# Refining a minibinder against a putative peptidoglycan-binding protein

The starting design is a helical minibinder of 89 residues, modelled with its second and third helices against a largely helical face of its target. That target is a putative peptidoglycan-binding domain-containing protein from Leptolyngbyales, and the sequence shown may be just one domain of it.

Target: MPYTLSQLKEVLDGLGYNLGPDGLNGNSSNALDAFTQAAIQELQAYYQLPVSGKLDTTTDDLVKKLVRNIQYNLNIVIDAKLPVNEFYGPRTVQAVKAFQRTYGLPVTGIAGLTIRQKLCEEAKKRAIAPTYLERLTVAVDTTSPHHPQHSDEITRSWVSSSSA

Starting design: SKEEEKEEIKKKFEELLEKLKEEYKELEENGDTGLDEDDVVNYIHYLFVRIARAGIDTKGIDDVVIAVLAFLKNNFPDIYKMTIELLKQ

Computed backbone of the complex, before any changes:
Amino acid sequence: MPYTLSQLKEVLDGLGYNLGPDGLNGNSSNALDAFTQAAIQELQAYYQLPVSGKLDTTTDDLVKKLVRNIQYNLNIVIDAKLPVNEFYGPRTVQAVKAFQRTYGLPVTGIAGLTIRQKLCEEAKKRAIAPTYLERLTVAVDTTSPHHPQHSDEITRSWVSSSSA
Amino acid sequence: SKEEEKEEIKKKFEELLEKLKEEYKELEENGDTGLDEDDVVNYIHYLFVRIARAGIDTKGIDDVVIAVLAFLKNNFPDIYKMTIELLKQ
Repeated sequence: MPYTLSQLKEVLDGLGYNLGPDGLNGNSSNALDAFTQAAIQELQAYYQLPVSGKLDTTTDDLVKKLVRNIQYNLNIVIDAKLPVNEFYGPRTVQAVKAFQRTYGLPVTGIAGLTIRQKLCEEAKKRAIAPTYLERLTVAVDTTSPHHPQHSDEITRSWVSSSSA
Repeated sequence: SKEEEKEEIKKKFEELLEKLKEEYKELEENGDTGLDEDDVVNYIHYLFVRIARAGIDTKGIDDVVIAVLAFLKNNFPDIYKMTIELLKQ
């Protein structure tokens, strides 16, 4: 389901976008105002989407992926045990604060671009033991080399990538 | 406890394997699936981190982990490649 505009504003605030002089507190209704439109445009421009200023399907999918990625990385880096649910709610805010505190950063609960980049970098450092991975991949190679038996090479449309 | 964490992780890999089988069937039948590649990769990454963080002996879960990775290699090769690349860091 796409975000309501009220839900989107909560997420944009959590991502560090400007929603006006009083922030989310003065701009939480389910209406598309000029500040929210400008925030959407800024996000769209940064991620090289069409700069519509509207919550179109592509923008909705992107923002949801950004929030899920934050939640996964918090679970990986600080064992936050968050539900991965696309909503930048109080539990996510507290986990971002805990991350910021752990790394000596300003404790804002806001996962702006710099915080998201740091979180992604730290998550990648949580590697598993290299010898275990090697042992697993050897076992995988000897278990079943069988390719999918269907005549296709049918291009699967589900493939996508994400970024921090 | 370590034993409770080990059993929970084993169950989550088993559930992941069943989910992947369901989504592959959906892909074959309808030409599309609801899987997000990065979600699967991140979930597997998190489960491996939980293994390492808890200091769990992998005896008793290796078989299901191998089954998940083999299923990915055979049926979702891009996810497999992304997973291996991430875990090698």

Binder helix 2 runs past the target's R68, Y72, I76 and R126, while helices 3 and 4 cover a nonpolar patch that includes the target's I128, L133, L136 and V140. All structures and outcomes here come from computation, and none has been confirmed by experiment.

Every swap is in the binder. Each trial is compared with the parent sequence, meaning the best design up to that point.

## Trial 1: L to I at position 69

L69, in helix 3, rests against the target's L136 and V140. What happens when its isomer takes over?

Result: Predicted affinity decreases sharply, and no reliable pose emerges. Isoleucine branches closer to the backbone, which may suit the helix or this patch poorly.

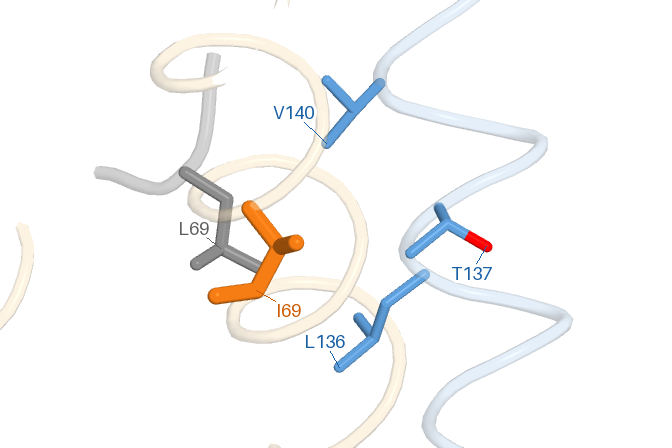
L to I at position 69, overlaid on the parent's pose near L136, T137 and V140, with the old side chain gray, the new one orange and target residues blue. In every panel, a dashed line is a polar contact in that particular model; the text follows the consensus of the predictions, so the two can differ.

## Trial 2: E to L at position 28

E28, in helix 1, has no consistent contact with the target. How does a nonpolar residue fare here?

Result: The variant is predicted to bind far worse and cannot be placed with confidence. The contacts do not explain why.

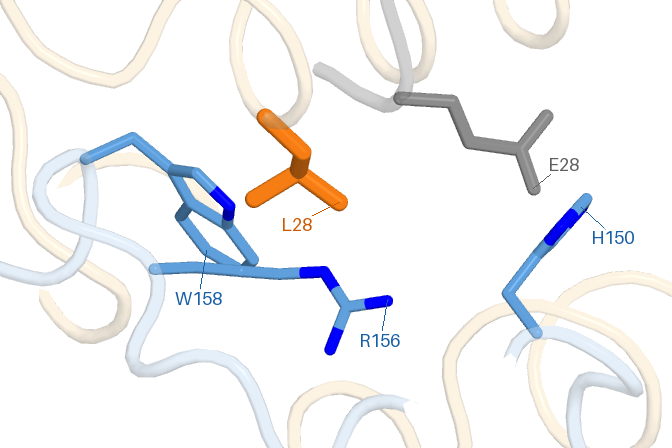
E to L at position 28, overlaid on the parent's pose, with the target's H150, R156 and W158.

## Trial 3: Y to H at position 43

Y43, in helix 2, lies against the target's Y72. What does a smaller ring do?

Result: Predicted affinity increases. H43 still meets target Y72, and the pose shifts, so the compact ring may let the helix settle more comfortably. This variant becomes the parent sequence.

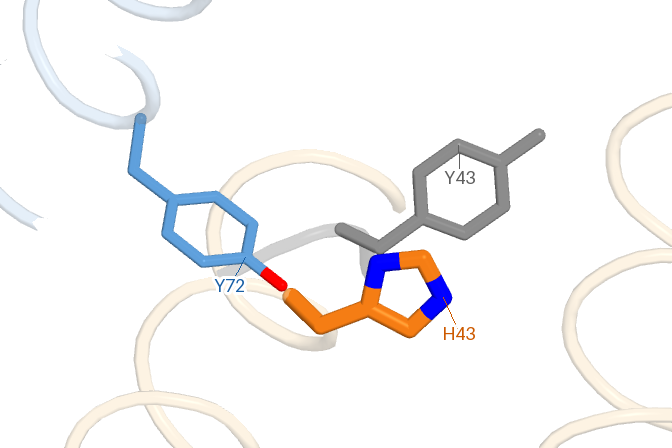
Y to H at position 43, beside the target's Y72.

## Trial 4: I to L at position 66 and Q to D at position 89

I66 contacts the target's L136 and A139, while the terminal Q89 only grazes target K124. What follows from swapping both?

Result: Predicted affinity is essentially unchanged, and neither swap is kept. In a shifted pose, L66 retains both partners and reaches target W158, binder I84 meets target T137, and D89 has no stable partner. Added contacts need not mean a better design.

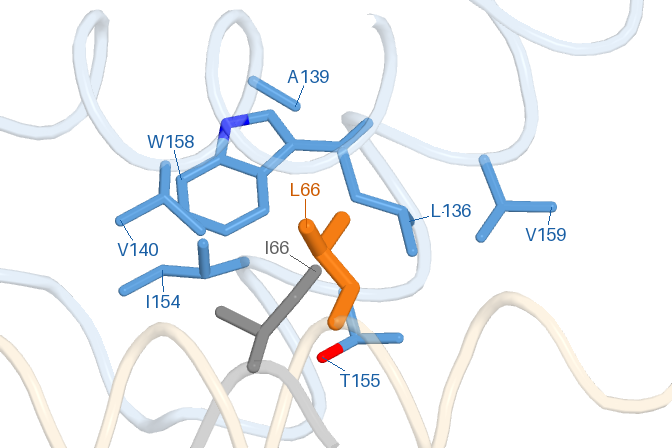
I to L at position 66, with target residues including L136, A139, V140 and W158.

## Trial 5: K to E at position 12 and R to D at position 53

K12 has no regular partner on the target. R53 hydrogen-bonds to the backbone of target I76 and forms a salt bridge with target D79, but sits near the like-charged target R126. What do these charge reversals do?

Result: The pair is expected to enhance affinity, and both swaps enter the parent sequence. D53 forms a salt bridge with target R126, while E12 remains without a partner. As the pose shifts, binder Y46 hydrogen-bonds to target D79 and binder E5 pairs with target K81, though binder R50 also nears that positive charge. Turning repulsion into attraction at position 53 is a plausible cause, but neither swap is tested alone.

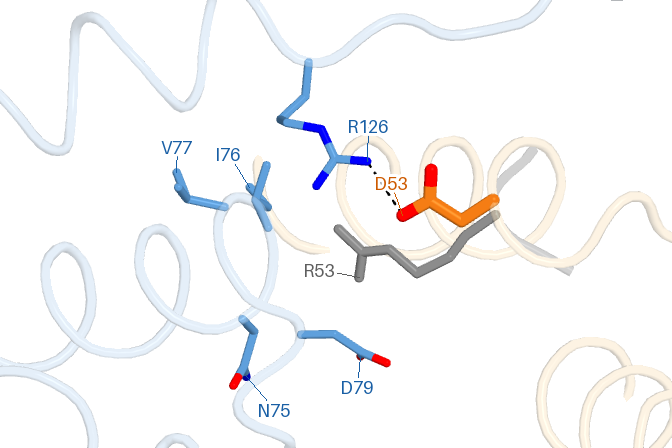
R to D at position 53, with target residues including I76, D79 and R126.

## Trial 6: L to F at position 69

L69 still touches the target's L136 and V140. How does an aromatic ring compare?

Result: Predicted affinity is lower, so leucine stays. F69 keeps target L136 but loses V140, and binder F48 loses target L136; a backbone hydrogen bond appears between binder D39 and target Y72. With isoleucine also disfavored, this site seems to select for leucine's particular shape.

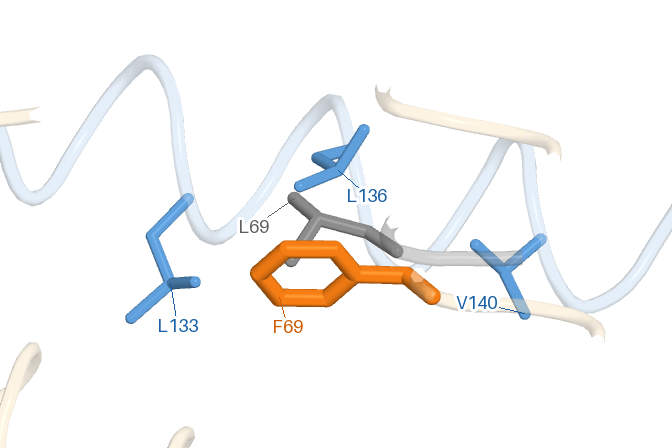
L to F at position 69, with the target's L133, L136 and V140.

## Trial 7: Y to L at position 46 and K to Y at position 88

Y46 sits against the target's N75 and I76 and hydrogen-bonds to its D79. K88 just brushes target L133. What is the combined effect?

Result: The design is predicted to bind much worse, with no dependable pose, and is set aside. Leucine lacks tyrosine's ring and hydroxyl, which may matter, but the swap at position 88 could also be responsible.

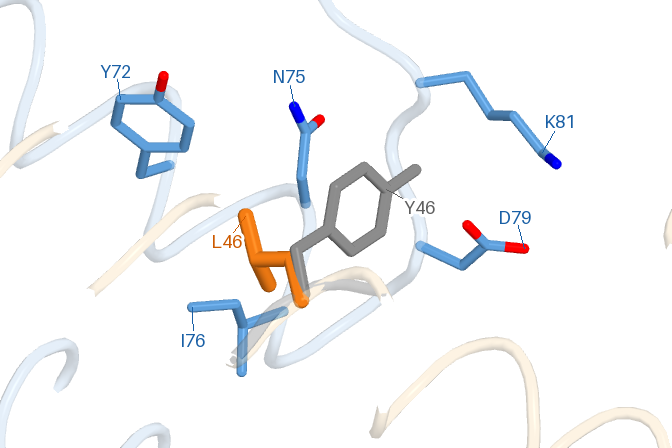
Y to L at position 46, overlaid on the parent's pose, with target residues including N75, I76 and D79.

## Trial 8: F to E at position 48

F48, in helix 2, nestles among the target's I128, Y132 and L136. What does an acidic side chain do there?

Result: Predicted affinity decreases greatly, and the parent sequence stands. The pose shifts, with E48 contacting target T131, Y132 and L133 and hydrogen-bonding to the backbone of the latter two. Binder D62 and V65 gain contacts, but I66 loses target A139 and L87 loses target I128. The new bonds probably cannot repay the cost of putting a charge in nonpolar surroundings.

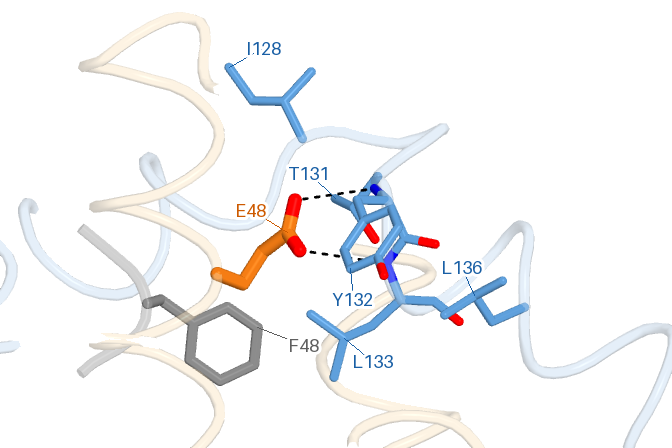
F to E at position 48, with the target's I128, T131, Y132, L133 and L136.

## Trial 9: N to K at position 42

N42 leans on the target's Y72. Does a longer, positive side chain change things?

Result: Predicted affinity holds about level, and the swap is not adopted. K42 also touches target Y72, and binder H45 gains a hydrogen bond to the backbone of target R126. The tyrosine contact apparently does not require asparagine.

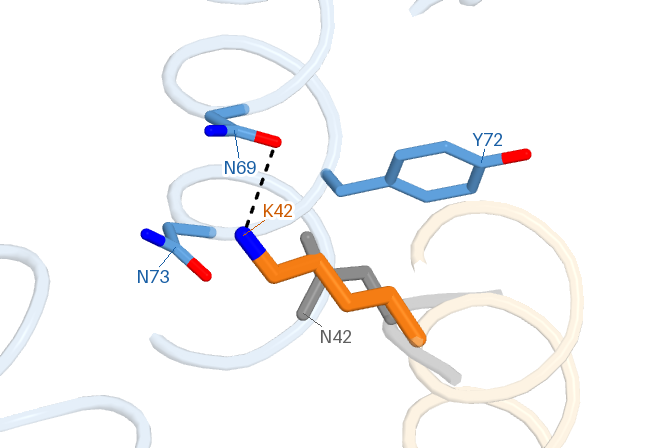
N to K at position 42, with the target's N69, Y72 and N73.

## Trial 10: L to V at position 86

L86, in helix 4, makes no lasting target contact. What comes of shortening it?

Result: The variant is predicted to bind about as well, so L86 remains. V86 likewise has no target partner, which fits the outcome, although binder D39 picks up a backbone hydrogen bond to target Y72.

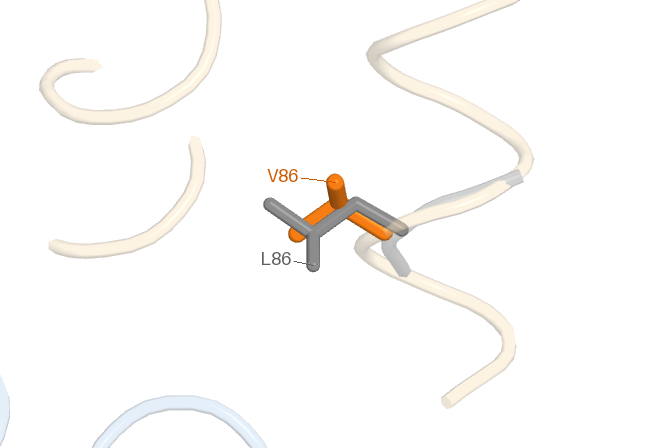
L to V at position 86, with the old binder overlaid on the new pose and no target residue near enough to draw.

## Trial 11: D to E at position 39

D39 touches the target's R68 and Y72 and forms a salt bridge with that arginine. What does the same charge do on a longer side chain?

Result: Predicted affinity is far lower, and D39 stays. E39 keeps the salt bridge but loses target Y72. Farther along, the links from binder E5 to target K81 and binder Y46 to target D79 disappear. The extra length seems to disturb how this side of the binder sits.

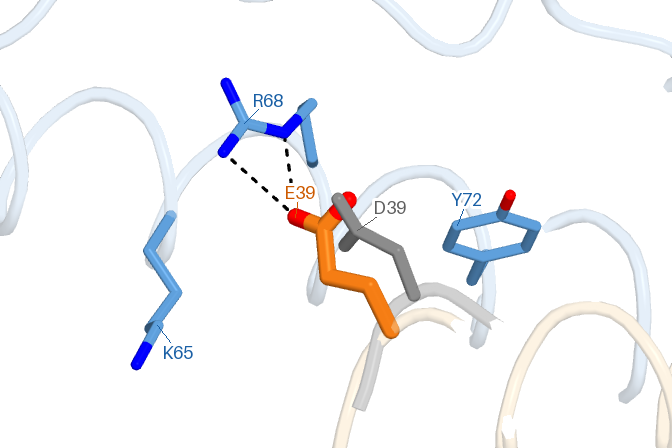
D to E at position 39, with the target's K65, R68 and Y72.

## Trial 12: D to Q at position 39 and L to F at position 69

D39 engages the target's R68 and Y72, and L69 its L136 and V140. How does the design respond to swaps in both regions?

Result: The combination is expected to reduce affinity severely and is dropped. Q39 touches both earlier partners but trades the salt bridge for a hydrogen bond, and F69 again loses target V140. Binder Y46 gains target Y72 but loses D79, and the salt bridges from binder E5 and D36 to target K81 and K65, respectively, break. F69 alone costs less, so Q39 probably adds to the loss.

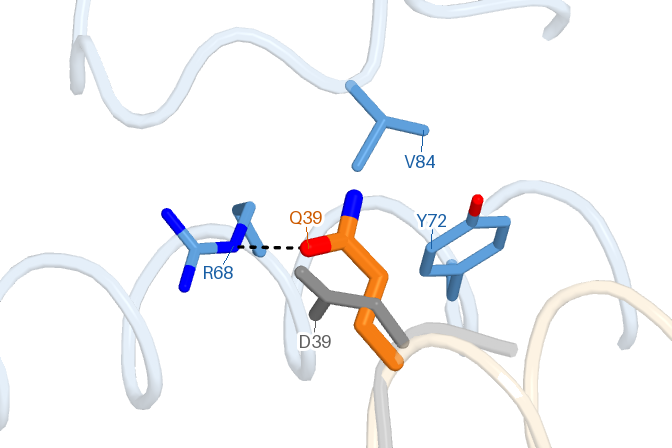
D to Q at position 39, with the target's R68, Y72 and V84.

## Trial 13: F to L at position 48

F48 contacts the target's I128, Y132 and L136. What happens with a smaller nonpolar residue?

Result: The variant is predicted to bind better and becomes the parent sequence. L48 retains only target I128, and binder H45 gains a hydrogen bond to the backbone of target R126. Binder E5 loses target K81, and I66 loses target L136. Leucine may ease crowding while preserving the nonpolar character that glutamate removes.

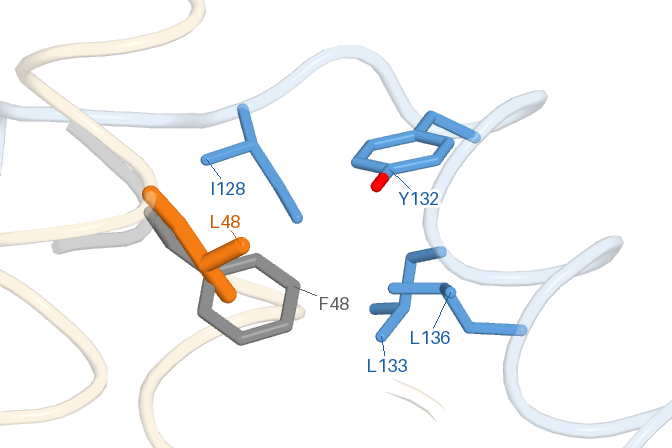
F to L at position 48, with the target's I128, Y132, L133 and L136.

## Trial 14: N to S at position 42

N42 continues to touch the target's Y72. How does a short polar residue compare?

Result: There is little change in predicted affinity, and N42 stays. S42 keeps the contact, and binder E5 regains its salt bridge with target K81. As with lysine, the position appears tolerant.

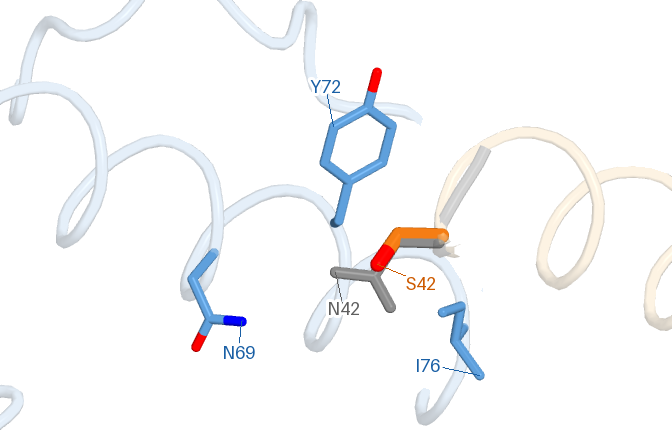
N to S at position 42, with the target's N69, Y72 and I76.

## Trial 15: D to K at position 36

D36, in the loop before helix 2, forms salt bridges with the target's K65 and R68. What does reversing its charge do?

Result: Predicted affinity decreases, and the swap is discarded. K36 touches target R68, but the salt bridges are gone. The pose shifts, binder D38 loses target K65, and binder N74 meets target P145. This positive patch probably repels lysine.

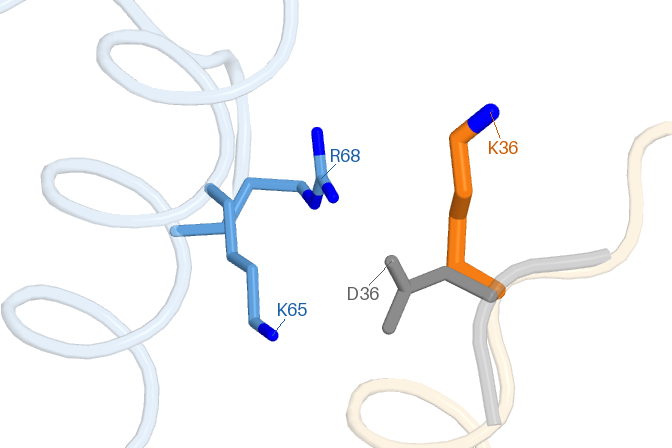
D to K at position 36, with the target's K65 and R68.

## Trial 16: K to E at position 11 and N to S at position 42

K11 has no persistent target contact, while N42 meets the target's Y72. What do these swaps do together?

Result: Predicted affinity is about the same, so neither is carried forward. E11 finds no partner, S42 touches target Y72, and binder E5 pairs with target K81. This matches serine alone, suggesting that E11 contributes little.

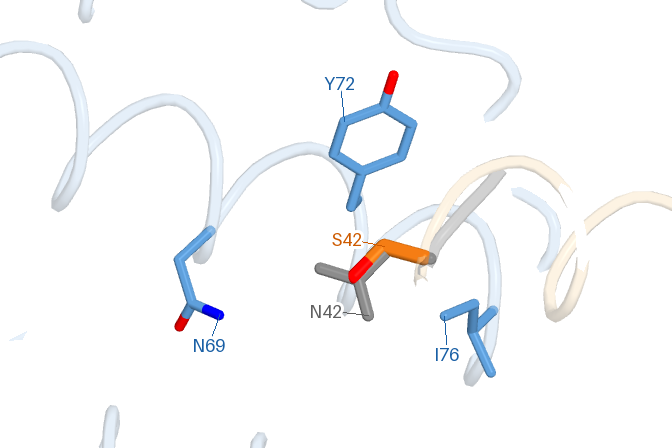
N to S at position 42 in the double variant, with the target's N69, Y72 and I76.

## Trial 17: Y to N at position 46 and F to L at position 71

Y46 contacts the target's N75, I76 and D79. F71, in helix 3, has no consistent target partner. What follows when both rings are replaced?

Result: Predicted affinity is much lower, no trustworthy pose is found, and the parent sequence stands. Both variants lacking Y46 fare badly, which points to that tyrosine, but each carries a second swap that could contribute.

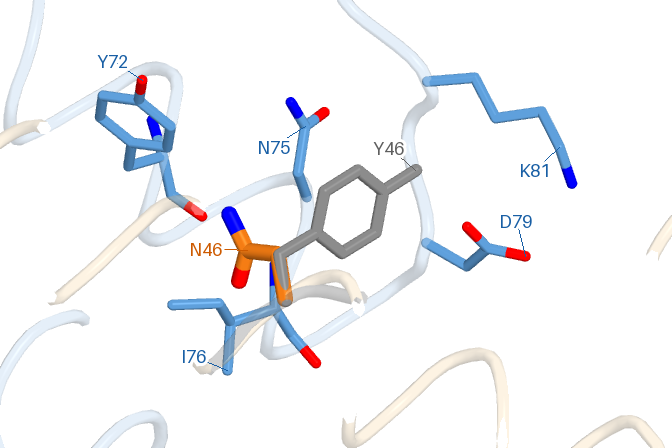
Y to N at position 46, overlaid on the parent's pose, with target residues including N75, I76 and D79.

## Trial 18: T to F at position 58 and F to Y at position 71

T58, in a loop, touches the target's Y132 and hydrogen-bonds to its R135. F71 makes no stable target contact. How does this pair fare?

Result: The swaps are expected to reduce affinity and are not kept. In a shifted pose, F58 retains target Y132 but loses the hydrogen bond, Y71 has no partner, and binder H45 rests against target R126. The missing threonine hydroxyl may explain the drop, though the two swaps cannot be separated.

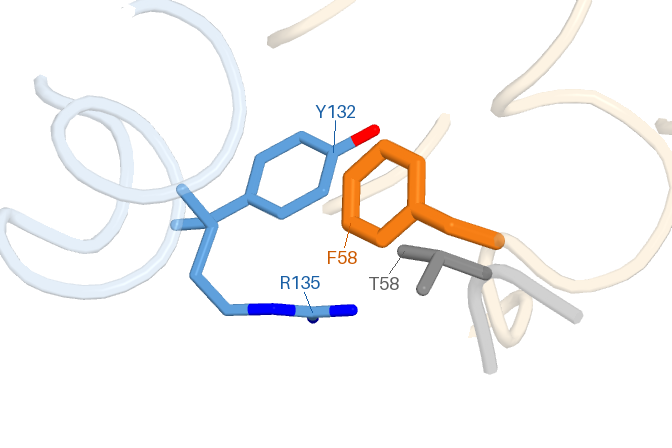
T to F at position 58, with the target's Y132 and R135.

## The final design

The best design overall comes from trial 13. It carries K to E at position 12, Y to H at position 43, F to L at position 48 and R to D at position 53. It is predicted to bind far better than the starting design, and its interface is modelled with confidence.

Final design: SKEEEKEEIKKEFEELLEKLKEEYKELEENGDTGLDEDDVVNHIHYLLVRIADAGIDTKGIDDVVIAVLAFLKNNFPDIYKMTIELLKQ

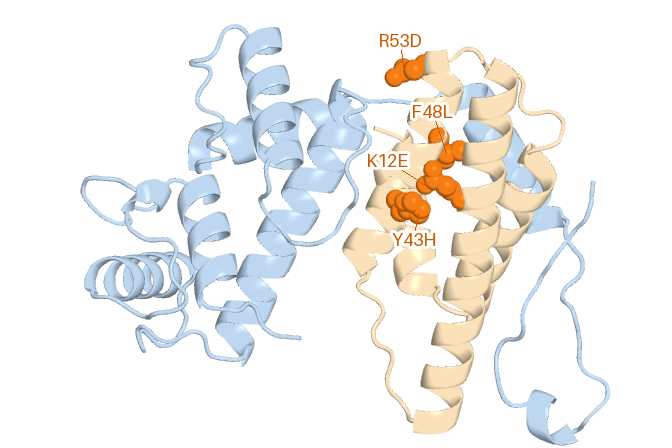
The whole final complex, with the target pale blue, the binder pale orange and side chains that differ from the start as orange spheres.

## What this target wants from a binder

The predictions favor acidic residues facing the target's positive charges. Binder D36, D38 and D39 serve target K65 and R68, and position 39 prefers aspartate even to glutamate. Binder D53 pairs with target R126, although its benefit is seen only alongside another swap.

Beside target Y72, histidine is favored over tyrosine at position 43, while position 42 accepts asparagine, serine or lysine. Binder Y46, spanning target N75, I76 and D79, and T58, bonded to target R135, look worth keeping, though the evidence comes from paired swaps.

On the nonpolar patch, the predictions favor leucine at position 48, against target I128, and at position 69, against target L136 and V140. Binder V65, I66, Y80 and L87 complete that surface. The salt bridges from binder D62 and K73 to target R135 and D141, respectively, are present but untested.

The predictions argue against lysine at position 36, longer side chains at 39, glutamate at 48, and isoleucine or phenylalanine at 69. Leucine at 28 is also disfavored, for reasons the contacts leave open. Throughout, suitable shape and charge appear to matter more than simply adding contacts.